# A nanobody against Bacillus IMP dehydrogenase, one replacement at a time

The target is IMP dehydrogenase from Bacillus, and the sequence here may be just one domain of it.

Target sequence: GAEDTIKVTDLTEGDIVKVYNVAKDGEVKATSEAVADGGKEATIKVKDLLESTGGTVYVTVTRPNKDESSRTAVKYATEVSEALKANNIVVLNNDGEEDIVRVTGLATGDVINVYDAVTEGEKLGTATVGDKKTAVNVKIKQLGEQAGKVYVTVTKNNKLESARTAKDYIAE

Starting nanobody: EVQLVESGGGLVQAGGSLRLSCVASGITIKKRDLAWYRQPPGNERDWVATIQRSGTDPADSVKGRFTVSRDNAKNTLYLQMNSLEPEDTATYYCWDFDRIIWGQGTLVTVSS

A model of the two together, with the target as the first chain:
């Protein structure tokens, strides 16, 4: 696809950023331009460096007249999580404090986000699947009295957030 | 201690009807969020229908065929299953969202 980029912030004029694919030894895989006068960040194009299944790159900063810093590990993900099955989502829209979205078919560490729209919109709630669990109850903001839809995603370890899965709910 | 005990399963011909019961103890089912799930042989548990304070919400696959109800006096949740199909063969469980517990389940086998 398109060239990937890495953005590094909290920099000062003259800083140079280098990217490696190993924690120790090896050769520089990408180098930034020196940070421009007044700049606070660098963007580095990386071609053929990032693996399609995610991984770790190592980043250094070299300030003017200073030695290269130690390597900082930066974990990245490129694979999208598989979307949830609608039947693994149950929405409880009750009068009271908070509504609940229960999601099943999960694994430890999965992160669930619930949204009010198919794109953009507001995040209504989020939860992470606990150790040795396969399901989670997500507390969300009140959905109101009428029937409607919520949109739910899962983010699995080392993957990007899934597409949103729509789930109907009944009136309270 | 809270218990949910399912019963009423059995062997039934396709097109037939069956009513499952889930008797609760240790909790009162009135106005409580409860559900039926089922586990077909060799598959994961799958949502069937939910009953909330305001009404019921059946899964698309059973809409129009299955009806959830409760009898507060008997502290019992029911699943009325009509127009049964072989694909409805499963062990059926009732579920309490607050206590996060399952019963032993009741087996429904639908023969062609």
């Amino acid at each position: 696809g398109a060239e990937d980029t890495i953005k590094v912030t909290d920099l000062t004029e003259g800083d140079i950023v280098k990217v490696y694919n190993v924690a120790k030894d090896g050769e520089v895989k990408a180098t930034s331009e020196a940070v421009a006068d007044g700049g606070k960040e660098a963007t580095i194009k990386v071609k053929d460096l990032l693996e399609s299944t995610g991984g770790t790159v190592y980043v250094t900063v070299t300030r003017p007249n200073k030695d290269e810093s130690s390597r900082t590990a930066v974990k990245y993900a490129t694979e999208v999580s598989e979307a949830l099955k609608a039947n693994n989502i149950v929405v409880l829209n009750n009068d009271g404090e908070e509504d609940i979205v229960r999601v099943t078919g999960l694994a430890t560490g999965d992160v669930i986000n619930v949204y009010d729209a198919v794109t953009e919109g507001e995040k209504l709630g989020t939860a992470t699947v606990g150790d040795k669990k396969t399901a989670v109850n997500v507390k969300i903001k009140q959905l109101g009295e009428q029937a409607g839809k919520v949109y739910v995603t899962v983010t699995k370890n080392n993957k990007l957030e899934s597409a949103r899965t729509a789930k109907d709910y009944i009136a309270e | 201690e809270v218990q949910l005990v399912e019963s009423g399963g059995g062997l039934v011909q396709a097109g037939g009807s069956l009513r499952l019961s889930c008797v609760a103890s240790g909790i009162t089912i009135k106005k409580r969020d409860l559900a039926w799930y089922r586990q077909p042989p060799g598959n994961e548990r799958d949502w069937v229908a939910t009953i909330q304070r305001s009404g019921t919400d059946p899964a698309d696959s059973v809409k129009g065929r299955f009806t959830v109800s409760r009898d507060n006096a008997k502290n019992t949740l029911y699943l009325q299953m009509n127009s049964l199909e072989p694909e409805d063969t499963a062990t059926y469980y009732c579920w309490d969202f607050d206590r996060i517990i399952w019963g032993q389940g009741t087996l429904v086998t639908v023969s062609s």

Residues are numbered sequentially along each chain, not by an antibody scheme. Every structure and every effect on binding described here is a computational prediction, not a measurement.

The starting nanobody lies across target strands bearing V90, L92 and R102, and reaches the loops beside them. From CDR3, F97 rests on those residues and W95 lies against target R102. From CDR1, D33 touches target L92 and hydrogen-bonds to target N94.

CDR2 covers the loops. Its Q52 contacts target L92 and I170 and hydrogen-bonds to the target's N94 and N93 backbone. Binder R53 forms a salt bridge with target D95, S54 meets target A171 and E172, and D57 leans on target I170. In the framework, D46 and the backbone of W47 hydrogen-bond to target N87, and W47 also rests on target N87 and V90.

Each mutant is made from, and compared with, the best design so far, called the parent.

## 1. F97N

With F97N in CDR3, the modelled interface deteriorates sharply, and the parent stays. The phenyl ring covers target V90, L92 and R102, a surface that a short, polar amide is probably ill suited to bury. The mutant cannot be placed reliably on the target, so its own contacts are unknown.

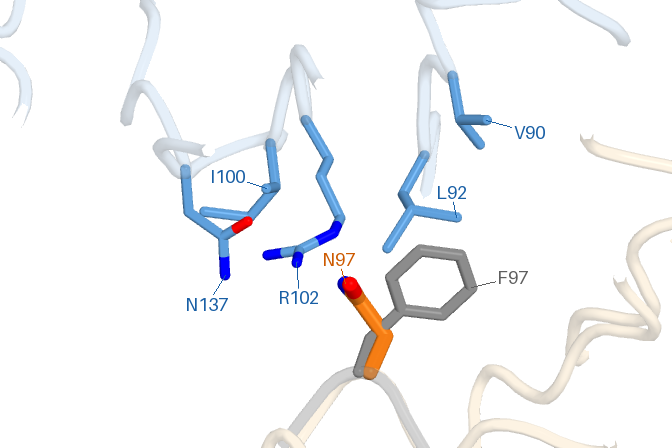
F97N laid onto the parent's pose near target V90, L92, I100, R102 and N137, with the old side chain gray, the new one orange and target residues blue. The close-ups each come from a single predicted structure, whose polar contacts are dashed; the description keeps to bonds found in a majority of the models.

## 2. W95Y

W95Y, also in CDR3, is favored by the calculation and becomes the parent. Tryptophan simply lies against target R102, while tyrosine keeps that contact and adds a hydrogen bond to it. A phenol offers an arginine both a flat face and an oxygen acceptor, which plausibly explains the gain.

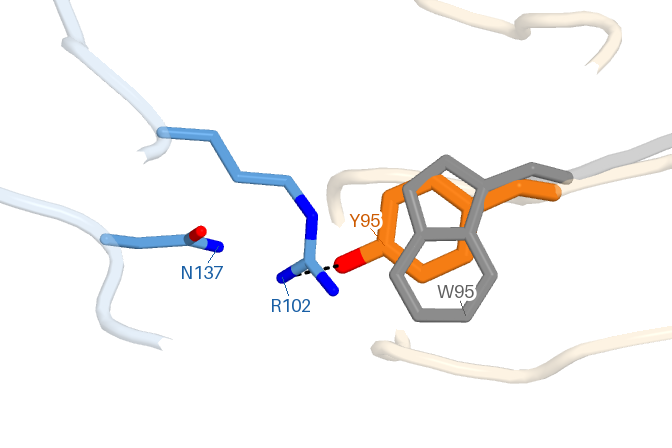
W95Y beside target R102 and N137.

## 3. D33S

With D33S in CDR1, the modelled interface improves, and the parent now carries D33S/W95Y. Serine does what aspartate does, touching target L92 and hydrogen-bonding to target N94. The differences lie elsewhere: binder Y37 gains a hydrogen bond to target R102 and binder Y95 gains one to target N137, while binder Q52 leaves target L92. A smaller, uncharged residue may let the nanobody settle into a position that allows these bonds.

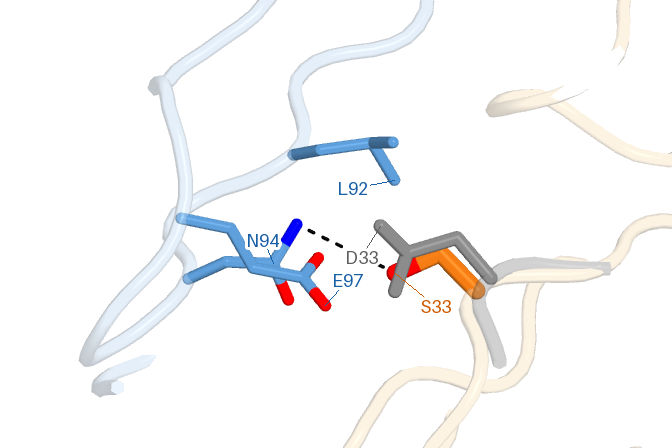
D33S with target L92, N94 and E97.

## 4. Q52M

The CDR2 replacement Q52M is disfavored, so glutamine stays. Methionine keeps the contact with target I170 and reaches target L92, but gives up the hydrogen bond to the backbone of target N93. That polar link appears to be worth more than extra hydrophobic contact.

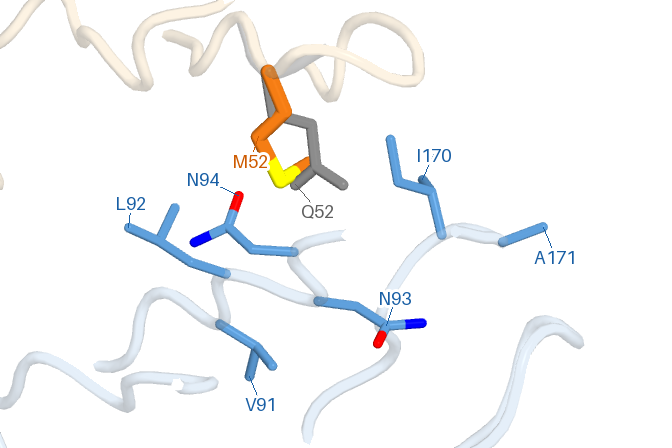
Q52M among target L92, N93, N94, I170 and A171.

## 5. Y95W

Y95W, which restores tryptophan with S33 now present, is strongly disfavored and is dropped. The indole still lies on target R102, but the tyrosine's hydrogen bonds to target R102 and N137 disappear, as does the bond from binder Y37 to R102. A new bond from the backbone of binder F97 to target N137 does not compensate. Both directions of this exchange point to the value of the tyrosine hydroxyl.

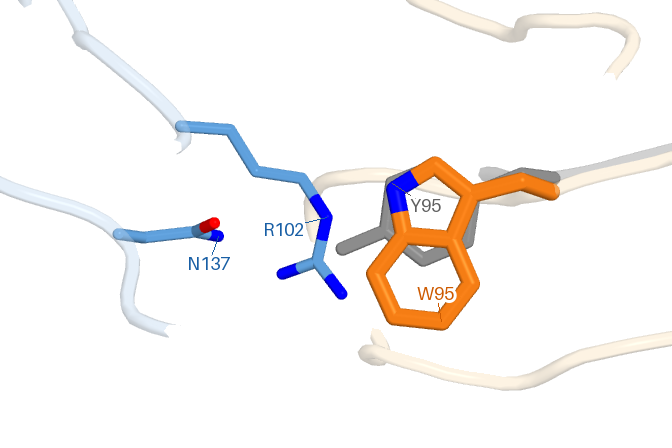
Y95W next to target R102 and N137.

## 6. G55A

G55A in CDR2 makes the modelled interface deteriorate, and glycine is kept. Either residue only grazes target I170, but in the mutant the neighboring binder S54 loses its hydrogen bond to the target's A171 backbone and its contact with E172. Glycine may permit a loop conformation that alanine disturbs.

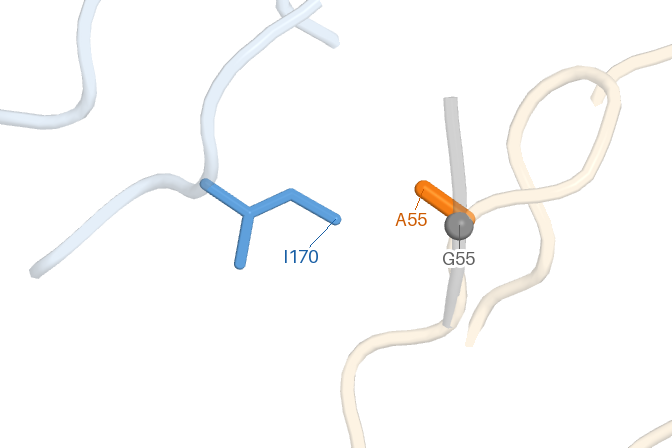
G55A near target I170.

## 7. D98Y

D98Y in CDR3 leaves the modelled interface about as good as before, and the parent is unchanged. The aspartate has no lasting contact with the target, whereas tyrosine lies against target L92, E97 and I100 and hydrogen-bonds to the target's N94 and E98 backbone. The backbone of binder F97 also gains a bond to target N137, while binder D46 loses its bond to target N87. That loss may offset the gains, but the contacts do not really explain why so much new surface brings nothing.

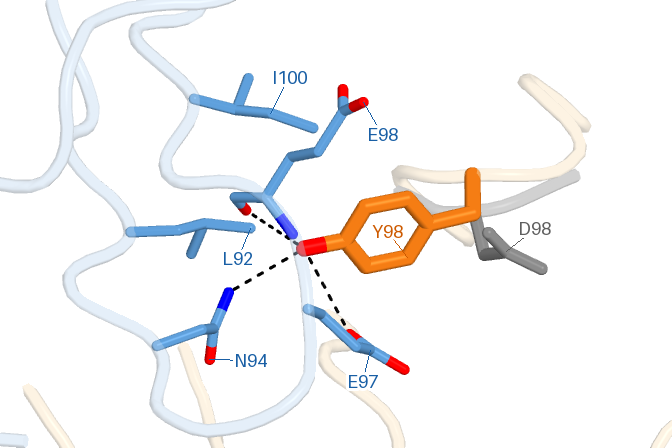
D98Y with target L92, N94, E97, E98 and I100.

## 8. S33Y

The calculation heavily disfavors S33Y in CDR1, so serine remains. Tyrosine retains the contact with target L92 and the bond to target N94, and now leans on N94 too. Binder W47 picks up target K167, but the bonds from binder Y37 to target R102 and from binder Y95 to target N137 are lost. These are the bonds that arrive with serine, suggesting that bulk here shifts the way the nanobody sits.

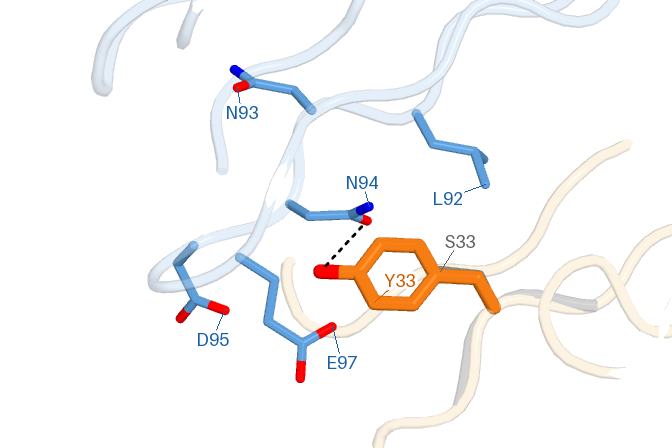
S33Y beside target L92, N93, N94, D95 and E97.

## 9. F97M

With F97M the modelled interface deteriorates markedly, and the mutant is set aside. Methionine covers target V90, L92 and R102 as phenylalanine does, adds target I100, and bonds through its backbone to target N137. CDR2 also gains, with Q52 reaching target L92 and the A171 backbone, and R53 pairing with target D95. The framework, however, loses the hydrogen bonds from Y37 to target R102 and from D46 and W47 to target N87. The nanobody may be tipping toward CDR2 at the framework's expense.

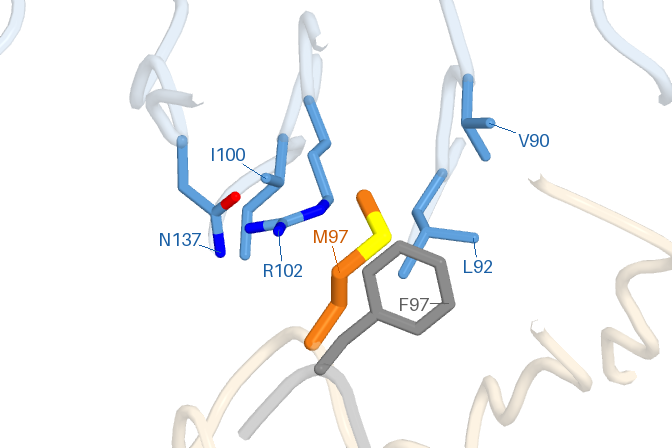
F97M among target V90, L92, I100, R102 and N137.

## 10. I100Q

The calculation is indifferent to I100Q in the binder's CDR3, and it is not carried forward. Isoleucine just brushes target N137, and glutamine makes similarly marginal contact with target N137 and R102. Binder Y95 loses its hydrogen bond to N137 at no evident cost, so that bond alone is probably not decisive.

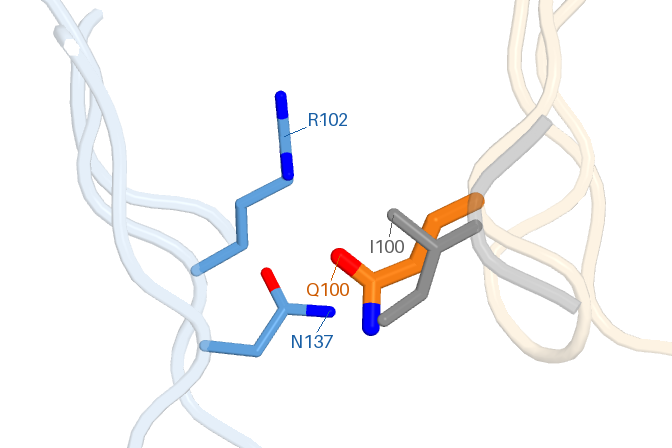
Binder I100Q near target R102 and N137.

## 11. S33Q

S33Q is disfavored by the calculation, and the parent stands. Glutamine matches serine's contact with target L92 and its bond to target N94, but binder Y95 loses its bond to target N137. Since I100Q tolerates the same loss, it may be a sign of altered fit more than the cause. Aspartate, glutamine and tyrosine all fare worse than serine, which suggests that small size matters at this position.

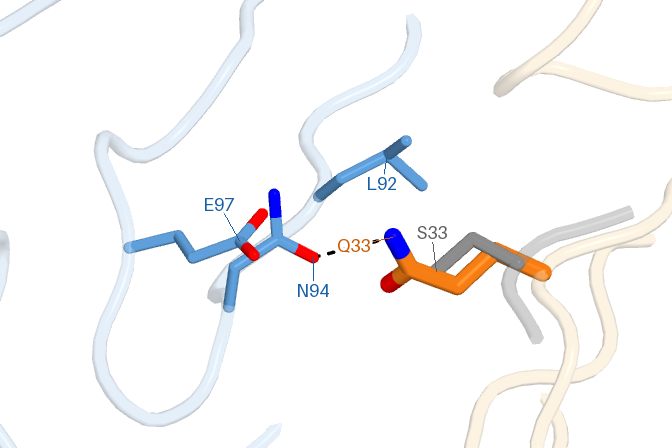
S33Q with target L92, N94 and E97.

## 12. A59K

With A59K in CDR2, the modelled interface deteriorates, and alanine is retained. Both residues scarcely reach target N87, and no other contact changes. The contacts offer no explanation for this result.

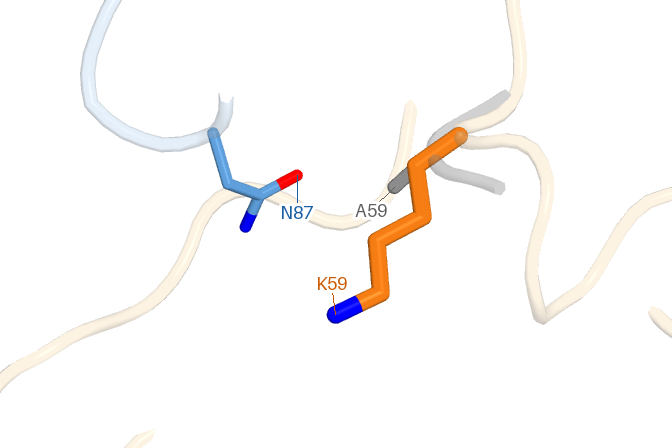
A59K near target N87.

## 13. F97W

F97W is disfavored by a wide margin, so phenylalanine stays. Tryptophan covers target V90, L92 and R102 and extends to target I100. As with methionine, binder Q52 reaches target L92 and binder R53 pairs with target D95, while framework D46 and W47 lose their hydrogen bonds to target N87. Binder D98 also comes close to the like-charged target E97. Being hydrophobic or aromatic is apparently not enough, and the site seems to need the shape of a phenyl ring.

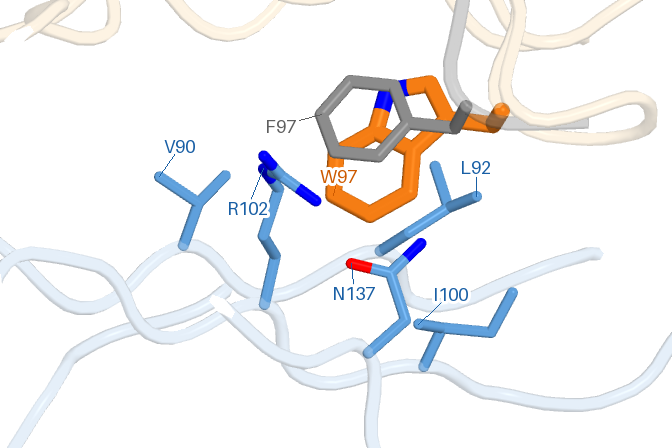
F97W among target V90, L92, I100, R102 and N137.

## 14. S54K

S54K in CDR2 neither improves nor worsens the modelled interface appreciably, and the parent is kept. Lysine still touches target E172 but exchanges serine's hydrogen bond to the target's A171 backbone for a salt bridge with target D95. Binder Q52 gains contact with target L92, and the backbone of binder R53 bonds to target N94. A positive charge suits these acidic loops, but the trade looks roughly even.

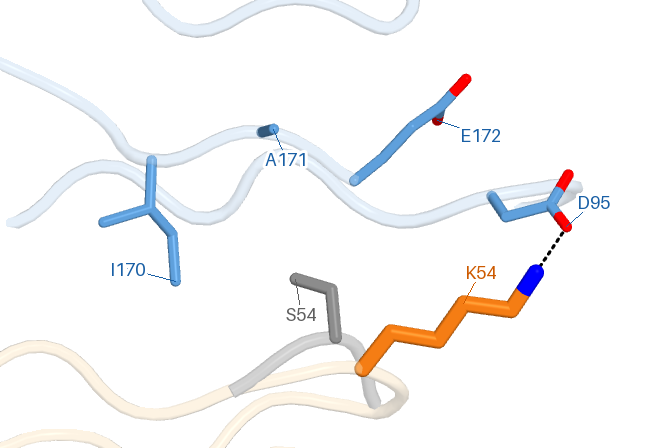
S54K beside target D95, I170, A171 and E172.

## 15. I100T

With I100T in the binder's CDR3, the modelled interface holds about level, and isoleucine stays. Threonine, like isoleucine, only skims target N137, and binder Y95 again loses its bond to that residue without apparent penalty. The position seems peripheral.

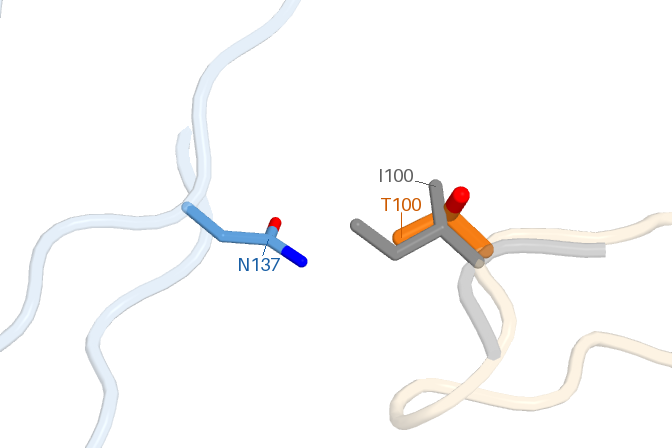
Binder I100T near target N137.

## The final design and what the target wants

The best design is D33S/W95Y, which the calculation favors over the start and whose interface is predicted with confidence.

Final nanobody: EVQLVESGGGLVQAGGSLRLSCVASGITIKKRSLAWYRQPPGNERDWVATIQRSGTDPADSVKGRFTVSRDNAKNTLYLQMNSLEPEDTATYYCYDFDRIIWGQGTLVTVSS

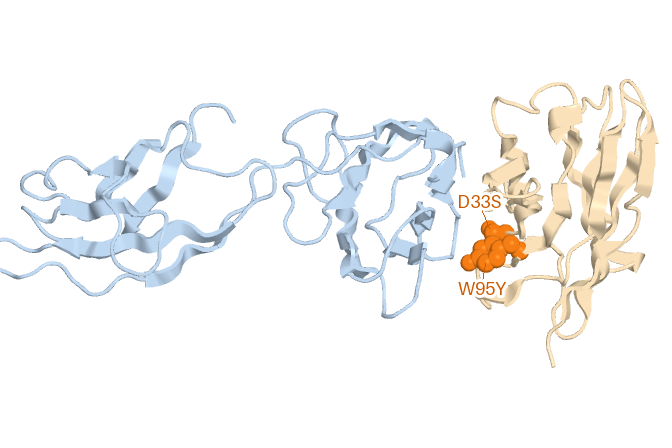
The whole final complex, with the target pale blue, the binder pale orange and the changed side chains, S33 and Y95, as orange spheres.

The predictions favor a binder centered on target V90, L92 and R102. They call for phenylalanine at binder position 97 to cover that surface, since polar, flexible and larger replacements all do far worse. At binder position 95 they prefer tyrosine to tryptophan, with Y95 and framework Y37 both hydrogen-bonding to target R102. At position 33 they prefer a small polar residue, serine, against target L92 and N94.

Around this center, the predictions favor keeping binder Q52 for its bond to the target backbone, G55 in the CDR2 loop, and alanine over lysine at 59. The hold of framework D46 and W47 on target N87 also looks worth preserving, although that evidence is indirect. Binder positions 54, 98 and 100 accept the replacements tried without benefit. The things to avoid are bulk at 33, loss of the phenyl ring at 97, and the assumption that more contacts mean stronger predicted binding.